Mutating a small helical binder against a bacterial CHAP domain

The target is a CHAP domain-containing protein from Pseudomonadota, and the sequence below may be one domain of it. CHAP domains are best known as enzymes that cut bacterial cell-wall peptides. The binder is a 63-residue minibinder built mainly from two helices joined by a loop.

Target sequence: MSSMPRRLRPSRRLLLSGIPATLLASLLVSTPGFAQSCCGPITPNGKRLLQRLDASGVDHLWLPYKPVEWETGELDPNPYAKPAATHCSAFVAAFGKQLGVYILRPPEHSPTLLANAQMRWLLTDGPSSGWRPLADAAAAQQSANLGNLVVAAYENPDPHKAGHIAFIRPGVPTAARLASEGPDVTQAGASNALSMPLKRAFSHHRGAWPDEIRYYEHPIAWPS

Starting binder sequence: STPSPADRARIADLREQLVEFREFFDDEILPEADEMDRGELDRTAANYQQAVDNTERQIAELQ

Backbone model:
Amino acid sequence: MSSMPRRLRPSRRLLLSGIPATLLASLLVSTPGFAQSCCGPITPNGKRLLQRLDASGVDHLWLPYKPVEWETGELDPNPYAKPAATHCSAFVAAFGKQLGVYILRPPEHSPTLLANAQMRWLLTDGPSSGWRPLADAAAAQQSANLGNLVVAAYENPDPHKAGHIAFIRPGVPTAARLASEGPDVTQAGASNALSMPLKRAFSHHRGAWPDEIRYYEHPIAWPS
Amino acid sequence: STPSPADRARIADLREQLVEFREFFDDEILPEADEMDRGELDRTAANYQQAVDNTERQIAELQ
């Protein structure tokens, strides 16, 4: 069951050439995707992280333009509560807190332009709080697969406009898929999603993908 | 009558928020609208309008 199939080959229909059944071309088999994932397998802790991300509720909480409690994403019952266009930074802070990971949040910083402030905080105070920078999207995917909390962050060059921040999901993309669209993310944003490609998640910030997004990891204390 | 200094500061903050709401909708939501799920777009547009209306009402109450 495990690994009869095969040696992999090319862009061509190698599997059909000459030896009919086998094979070379085309048909199907095997499976380049399995053999060529970029960033290592999802470990047991990565699977725990994935389960927590899927249970976050972000698909129906932290809704755009709604007034929410930052920590729960639920509607604030105060009829005069101040809504925000998006809640990306609140979601990241709230989910991080549930896992014992701090990132800048209320009351230390108001919700106003918090994603930009989180990016600056990651650069300045993040290391003393356990955050470490990662070199690129592939390192981010690998780190999430190991069960670290990983953020992708973009600081808006206009300080009066919002940045964006999202969690890297454990996953096994091909190298080509990673290069073209980045890892999948879990986010609150203009579109709240349990899973969407990072490139799409940051598409409203022209020029962000691929080179202006920064990645940071933080360990999670998983039960043994 | 005339708003207090604190009320004037709050009005200014609320007006800045209206600008942010409108700019985000115009610059971030509308350009991606064709790629959004229709139900999601309709809900977000309704939430946007409600946020604008509520903010304008708060300004009016302070004046």

The site is mostly loops. One stretch of the target, L63 to K66, presents the aromatic ring of Y65; another, P79 to T86, mixes small and greasy residues with the positive charge of K82. A third patch holds A190, S191, R200, S203 and H204. In the starting design, the binder's first helix lays F21, F24 and F25 across the greasy part, while D13 faces K82. Its second helix adds T44, Y48 and A51 around Y65.

Each effect on binding described here is a computed verdict, drawn from how a structure prediction model rated the interface; the structures are modelled too, and nothing was measured. "The template" means the best design so far, and each new design is compared with it.

After F21Y, in the middle of the first helix, does the binder bind the target more or less avidly?

Result: Apparently neither; predicted binding looks unchanged, and the template stays. F21 rests against target residues Y65, P83 and A84, and its backbone hydrogen-bonds to Y65. Y21 keeps the backbone bond, Y65 and P83, loses A84, and gains a side-chain hydrogen bond to the backbone of P83. The new polar contact may simply offset the lost greasy one.

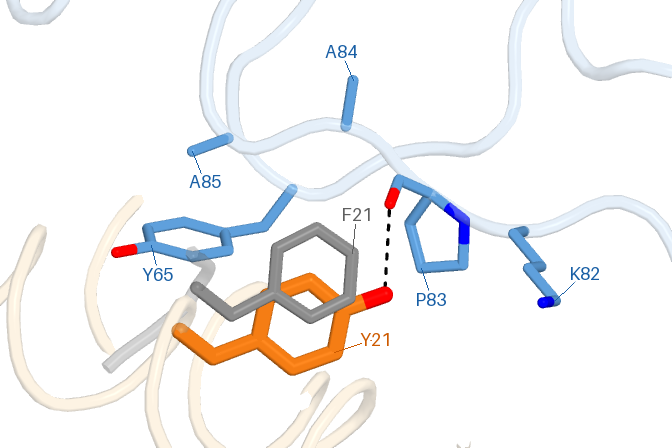
Close-up of F21Y near target residues Y65, K82, P83, A84 and A85, with the old side chain gray, the new one orange and the target blue. In every panel, a dashed line is a polar contact in that particular model; the text follows the consensus of the predictions, so the two can differ.

If D13Y and F21I, both in the first helix, were the only differences from the template, would binding remain the same?

Result: No, it would decrease, and by a large margin in the prediction. The template stays. D13 forms a salt bridge with the target's K82, and F21 covers Y65, P83 and A84. With both changed, the model no longer places either residue reliably. Tyrosine cannot replace the negative charge facing K82, which may contribute, but the pair doesn't show which mutation does the harm.

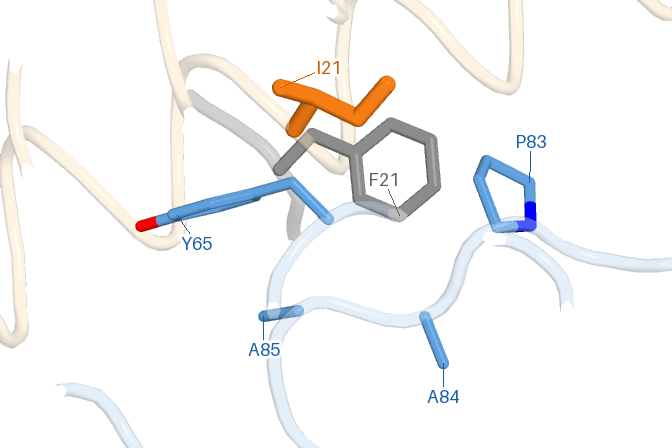
Close-up of F21I near target residues Y65, P83, A84 and A85.

Does the pair E28T and N47D, one mutation on each helix, leave the binding affinity of the binder intact?

Result: No, predicted affinity drops sharply, so the template is kept. E28 sits against the target's H204; N47 hydrogen-bonds to the backbone of P64 and lies along K66. Neither replacement settles into a dependable position. A negative D47 near positive K66 might have been expected to help on charge alone, so the contacts don't explain the loss, nor can it be assigned to one mutation.

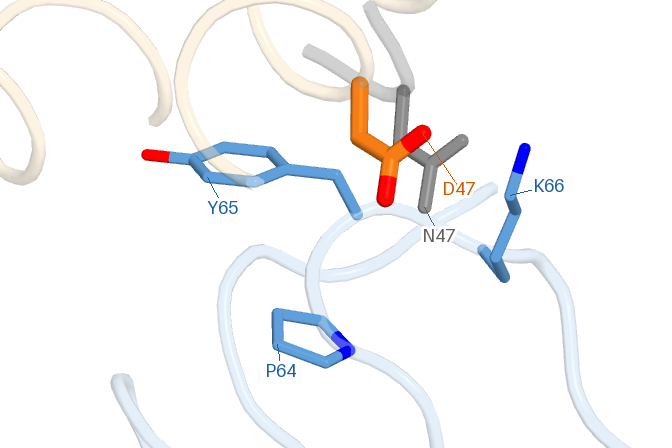
Close-up of N47D near target residues P64, Y65 and K66.

Does M36R, in the loop between the helices, cost us anything in binding to the target?

Result: No, it gains binding in the prediction, and this design becomes the template. M36 only grazes A190, S191 and R200. R36 hydrogen-bonds to the backbone of A190 and lies against S191. Elsewhere, the binder's R43 picks up the backbone of D59 and touches L63, while E40 loses S191. A long polar side chain probably suits this exposed patch better than methionine does.

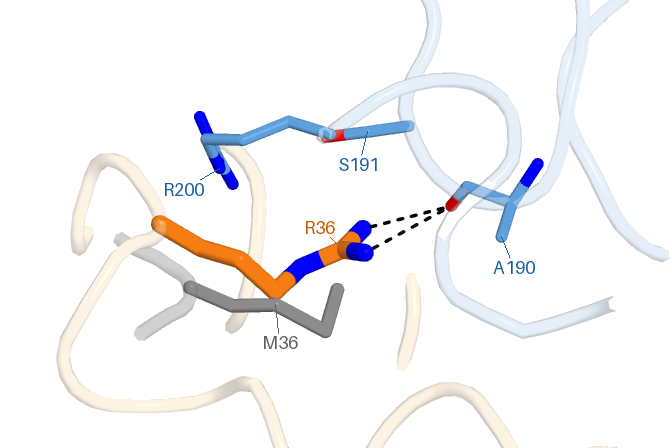
Close-up of M36R near target residues A190, S191 and R200.

After R10L and Q17L, both on the first helix, does the binder bind the target more or less avidly?

Result: Much less avidly, by prediction, and the template carrying R36 stays. R10 has only a glancing contact with the target's Y80, while Q17 lies against K82. With two leucines, the model loses its grip on where these residues belong. Leucine offers nothing polar to charged K82, a plausible part of the problem, though the two mutations can't be separated.

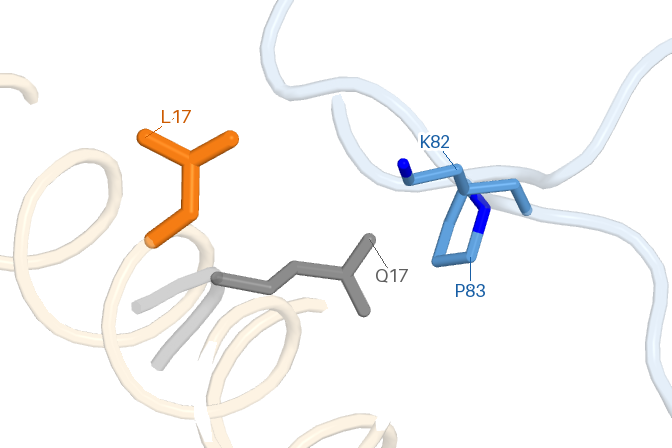
Close-up of Q17L near target residues K82 and P83, with the variant laid onto the earlier design's pose.

If R43K, on the second helix, were the only difference from the template, would binding remain the same?

Result: No, it would decrease, a plain predicted loss, and the template stays. R43 hydrogen-bonds to the backbone of the target's D59 and touches L63; K43 holds neither. Meanwhile R10 ends up near the like-charged K82, and R36 trades its packing on S191 for a hydrogen bond. Lysine keeps the positive charge but has fewer ways to hydrogen-bond than arginine, which may be part of the story.

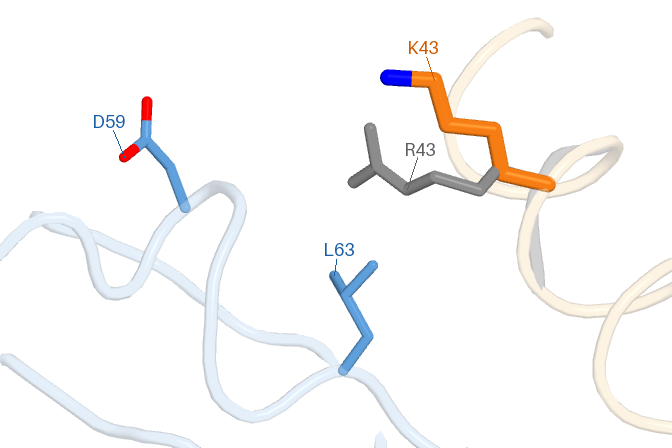
Close-up of R43K near target residues D59 and L63.

Does F21Y, now tried on the template with R36, leave the binding affinity of the binder intact?

Result: Yes, predicted affinity is essentially intact, and the template doesn't change. As in the original background, Y21 keeps its backbone bond to Y65 and its contact with Y65 and P83, swapping A84 for a hydrogen bond to the backbone of P83. The same trade-off gives the same answer, so the hydroxyl seems tolerated here rather than useful.

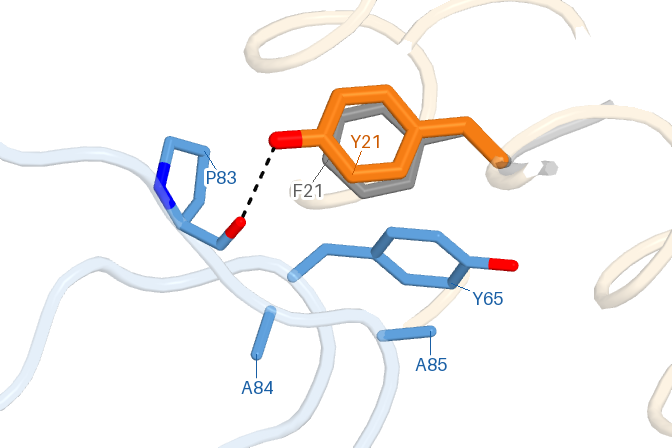
Close-up of F21Y near target residues Y65, P83, A84 and A85.

Does E40N, near the start of the second helix, cost us anything in binding to the target?

Result: No real cost; predicted binding holds, without improving, so the template stays. E40 merely skims A190, S191 and N192. N40 settles on S191 and hydrogen-bonds to the backbone of N192. I29, E32 and D34 also gain contacts, with Y65, S203 and R200 in turn, but R36 loses both A190 and S191. Gains and losses may roughly balance.

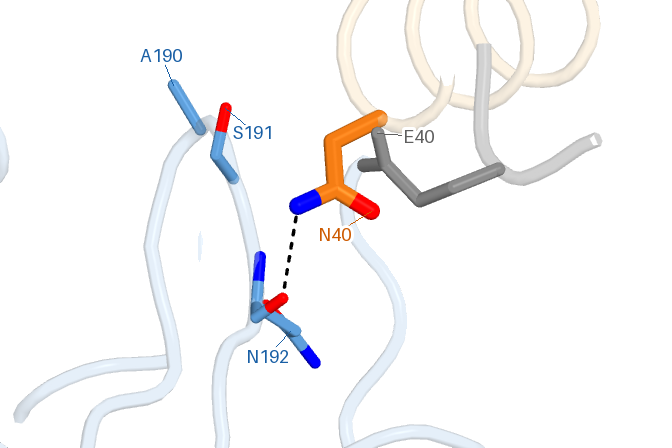
Close-up of E40N near target residues A190, S191 and N192.

After F21Y and R36Y together, one in the first helix and one in the loop, does the binder bind the target more or less avidly?

Result: Far less avidly, by prediction, and the template keeps R36. Y21 makes its familiar exchange of A84 for the backbone of P83. Y36 still touches S191 but loses the hydrogen bond to the backbone of A190, while I29 reaches Y65 and E32 reaches S203. Since F21Y alone is neutral on this template, suspicion falls on R36Y or on the combination. The lost bond isn't a full explanation, because E40N loses it too at no clear cost.

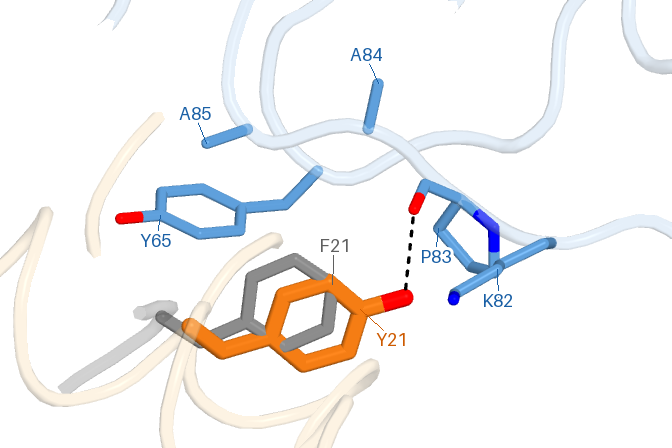
Close-up of F21Y near target residues Y65, K82, P83, A84 and A85.

If R10S, early in the first helix, were the only difference from the template, would binding remain the same?

Result: Yes, it would remain about the same, according to the prediction, and the template stays. R10 only brushes Y80, and S10 makes no lasting contact, so this side chain probably contributes little. R36 gains a hydrogen bond to S191, while R43 loses both D59 and L63. That last loss costs nothing visible here, so missing R43 contacts alone may not account for the weaker R43K design.

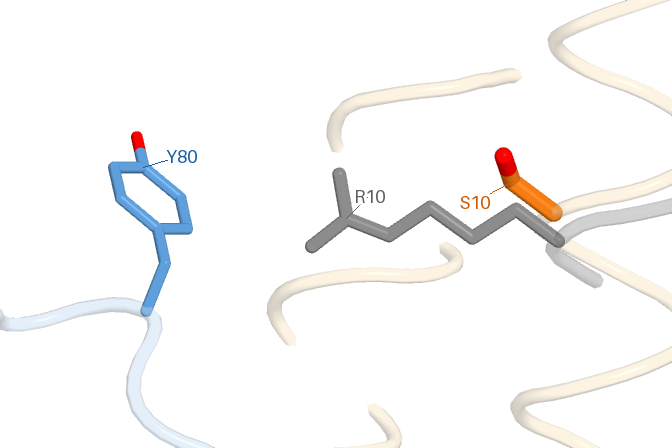
Close-up of R10S near target residue Y80.

Does the pair E35V and E40P, in the loop and at the start of the second helix, leave the binding affinity of the binder intact?

Result: No, predicted affinity drops heavily, and the template stays. E35 lightly touches R200, and E40 does the same with A190, S191 and N192; neither replacement holds any contact. R36 also loses A190 and S191, and R43 loses the backbone of D59. Proline often disrupts helices, so P40 may disturb this one, but V35 could share the blame.

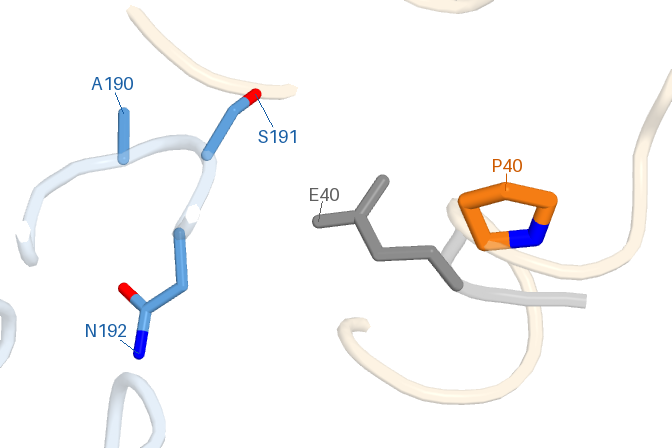
Close-up of E40P near target residues A190, S191 and N192.

Does the pair F21L and F24V, neighbors on the first helix, cost us anything in binding to the target?

Result: No, it gains binding in the prediction, and both mutations join the template. L21 keeps its backbone bond and contact with Y65, exchanging P83 and A84 for A85. V24 keeps A85 but gives up T86 and A190. Around them, D13 forms a salt bridge with K82, Q17 hydrogen-bonds to the backbone of P83, and E28 reaches A190, while R36 loses its packing on S191 and R43 loses D59 and L63. Smaller side chains may let the helix settle differently; the credit belongs to the pair.

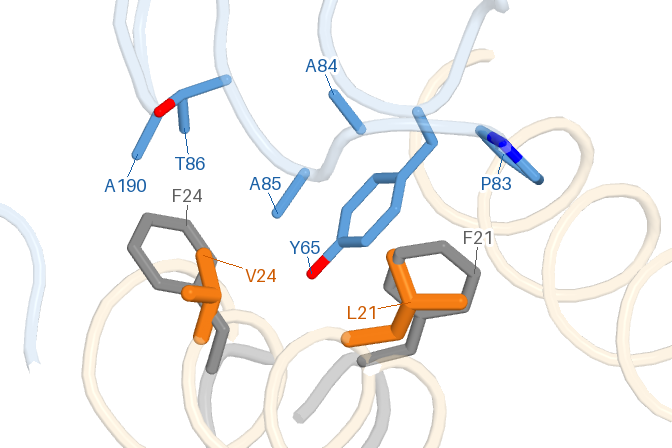
Close-up of F21L and F24V near target residues Y65, P83, A84, A85, T86 and A190.

After E32R and E35P, both in the loop, does the binder bind the target more or less avidly?

Result: Less avidly, it seems, by a plain predicted margin, so the template stays. E32 forms a salt bridge with the target's R200 and hydrogen-bonds to S203. R32 instead puts like charge beside R200, though it hydrogen-bonds to that residue's backbone and to H204. P35 loses E35's light touch on R200, R36 loses its bonds to A190 and S191, and N47 gains one to K66. Replacing attraction with repulsion at R200 is a likely contributor, but P35 came along too.

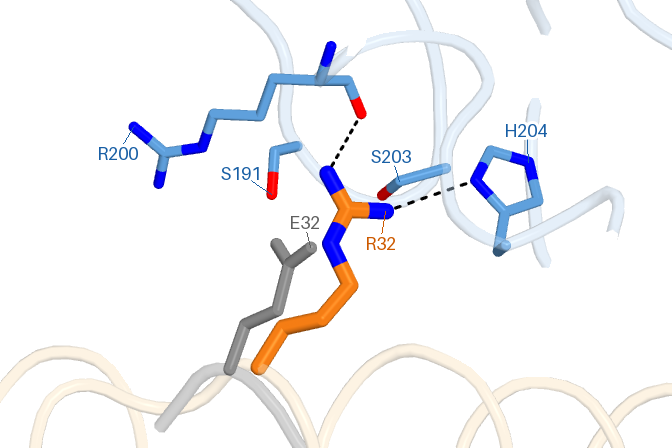
Close-up of E32R near target residues S191, R200, S203 and H204.

If V24A and N54A, one on each helix, were the only differences from the template, would binding remain the same?

Result: No, it would decrease, plainly though not drastically in the prediction, and the template stays. A24 barely reaches Y65 and A85, and A54 cannot make N54's hydrogen bond to the backbone of A81. D13, E28 and R57 also lose K82, A190 and the backbone of P79, against gains from D27 to K161 and N47 to the backbone of P64. Alanine may be too small to fill either place, but the two effects remain tangled.

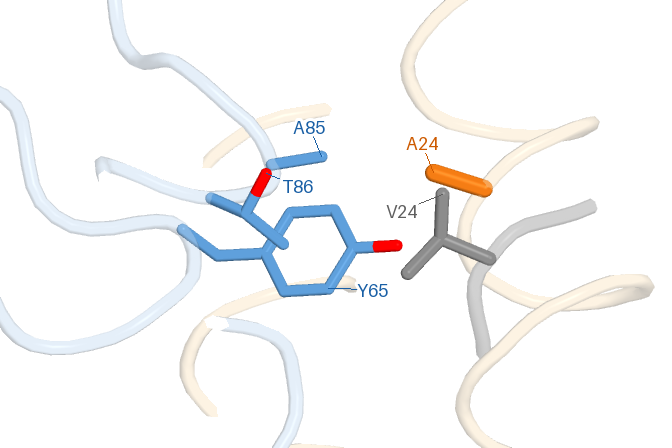
Close-up of V24A near target residues Y65, A85 and T86.

Does the pair F25Q and R57Y, again one on each helix, leave the binding affinity of the binder intact?

Result: No, predicted affinity falls steeply, and the template stays. F25 lies against Y65 and also bonds to it through its backbone; R57 hydrogen-bonds to the backbone of P79. Once both change, neither has a trustworthy placement. Glutamine lacks the aromatic surface that F25 offers Y65, a reasonable suspect, but R57Y may matter as well.

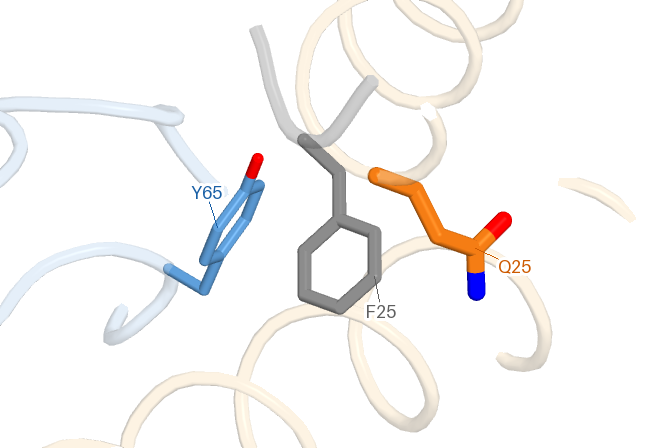
Close-up of F25Q near target residue Y65, with the variant laid onto the earlier design's pose.

Does the pair E32Q and R36H, both in the loop, cost us anything in binding to the target?

Result: Yes, some binding is lost in the prediction, and the template stays. Q32 keeps the hydrogen bond to S203 but, being uncharged, cannot keep the salt bridge with R200. H36 only skims S191, without R36's bonds to A190 and S191; Q50 gains one to K66. The missing charge at position 32 probably hurts, though the shorter side chain at 36 may too.

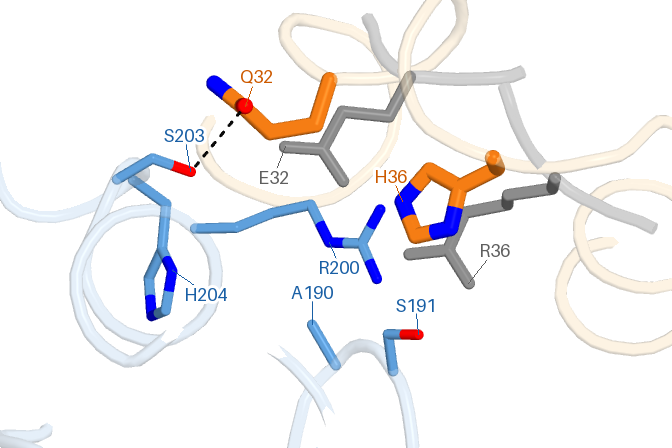
Close-up of E32Q and R36H near target residues A190, S191, R200, S203 and H204.

After F25W and E28Q, both on the first helix, does the binder bind the target more or less avidly?

Result: More avidly, it seems, and the prediction makes this design the new template. W25 keeps both the backbone bond to Y65 and the contact with its side chain. Q28 keeps A190 and H204, including a hydrogen bond to H204. Elsewhere, E61 gains a hydrogen bond to Y80. Tryptophan's larger aromatic surface may suit Y65, but the contacts hardly change and the two mutations aren't separated.

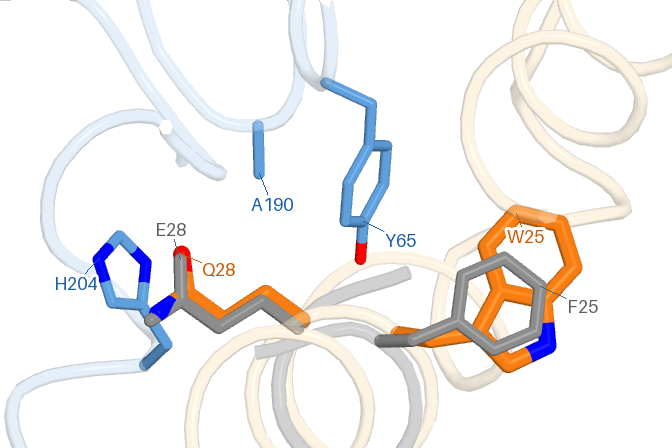
Close-up of E28Q and F25W near target residues Y65, A190 and H204.

This last design is the overall best, predicted to bind far better than the starting one. It carries F21L, F24V, F25W, E28Q and M36R.

Final binder sequence: STPSPADRARIADLREQLVELREVWDDQILPEADERDRGELDRTAANYQQAVDNTERQIAELQ

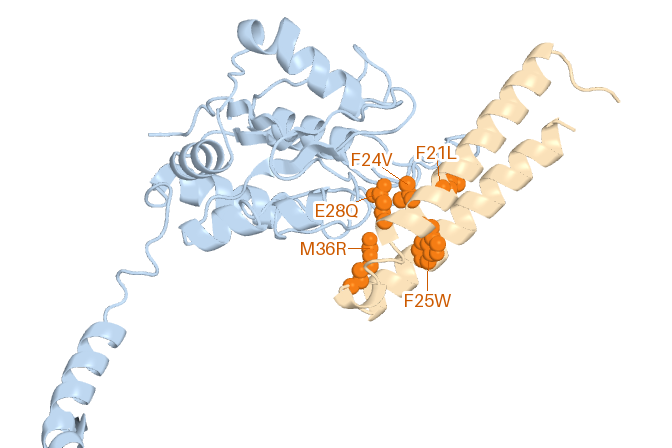
The whole final complex, with the target pale blue, the binder pale orange and the side chains that differ from the start shown as orange spheres.

What does this target want from a binder? The predictions favor a greasy first helix around Y65, with an aromatic residue at position 25, where W or F serves and Q appears in a failed pair. Position 21 accepts F or Y equally, and L does well alongside V24; alanine at 24 looks too small, though it was tested only with N54A.

Around that core, charge should match. A negative D13 suits K82, and a negative E32 suits R200; both replacements at 32, R and Q, come in weaker pairs. In the loop, R36 is the clearest single gain, reaching A190 and S191, while Y and H there accompany losses. Q28 is a good partner for H204 in the final design, and R43 is safer than K43, for reasons the contacts leave unsettled.

Positions 10 and 40 look more forgiving, since R10S and E40N change little. The predictions advise against leucines at 10 and 17 together, proline near the start of the second helix, and positive charge facing R200. Where mutations traveled in pairs, these remain leads to test one at a time.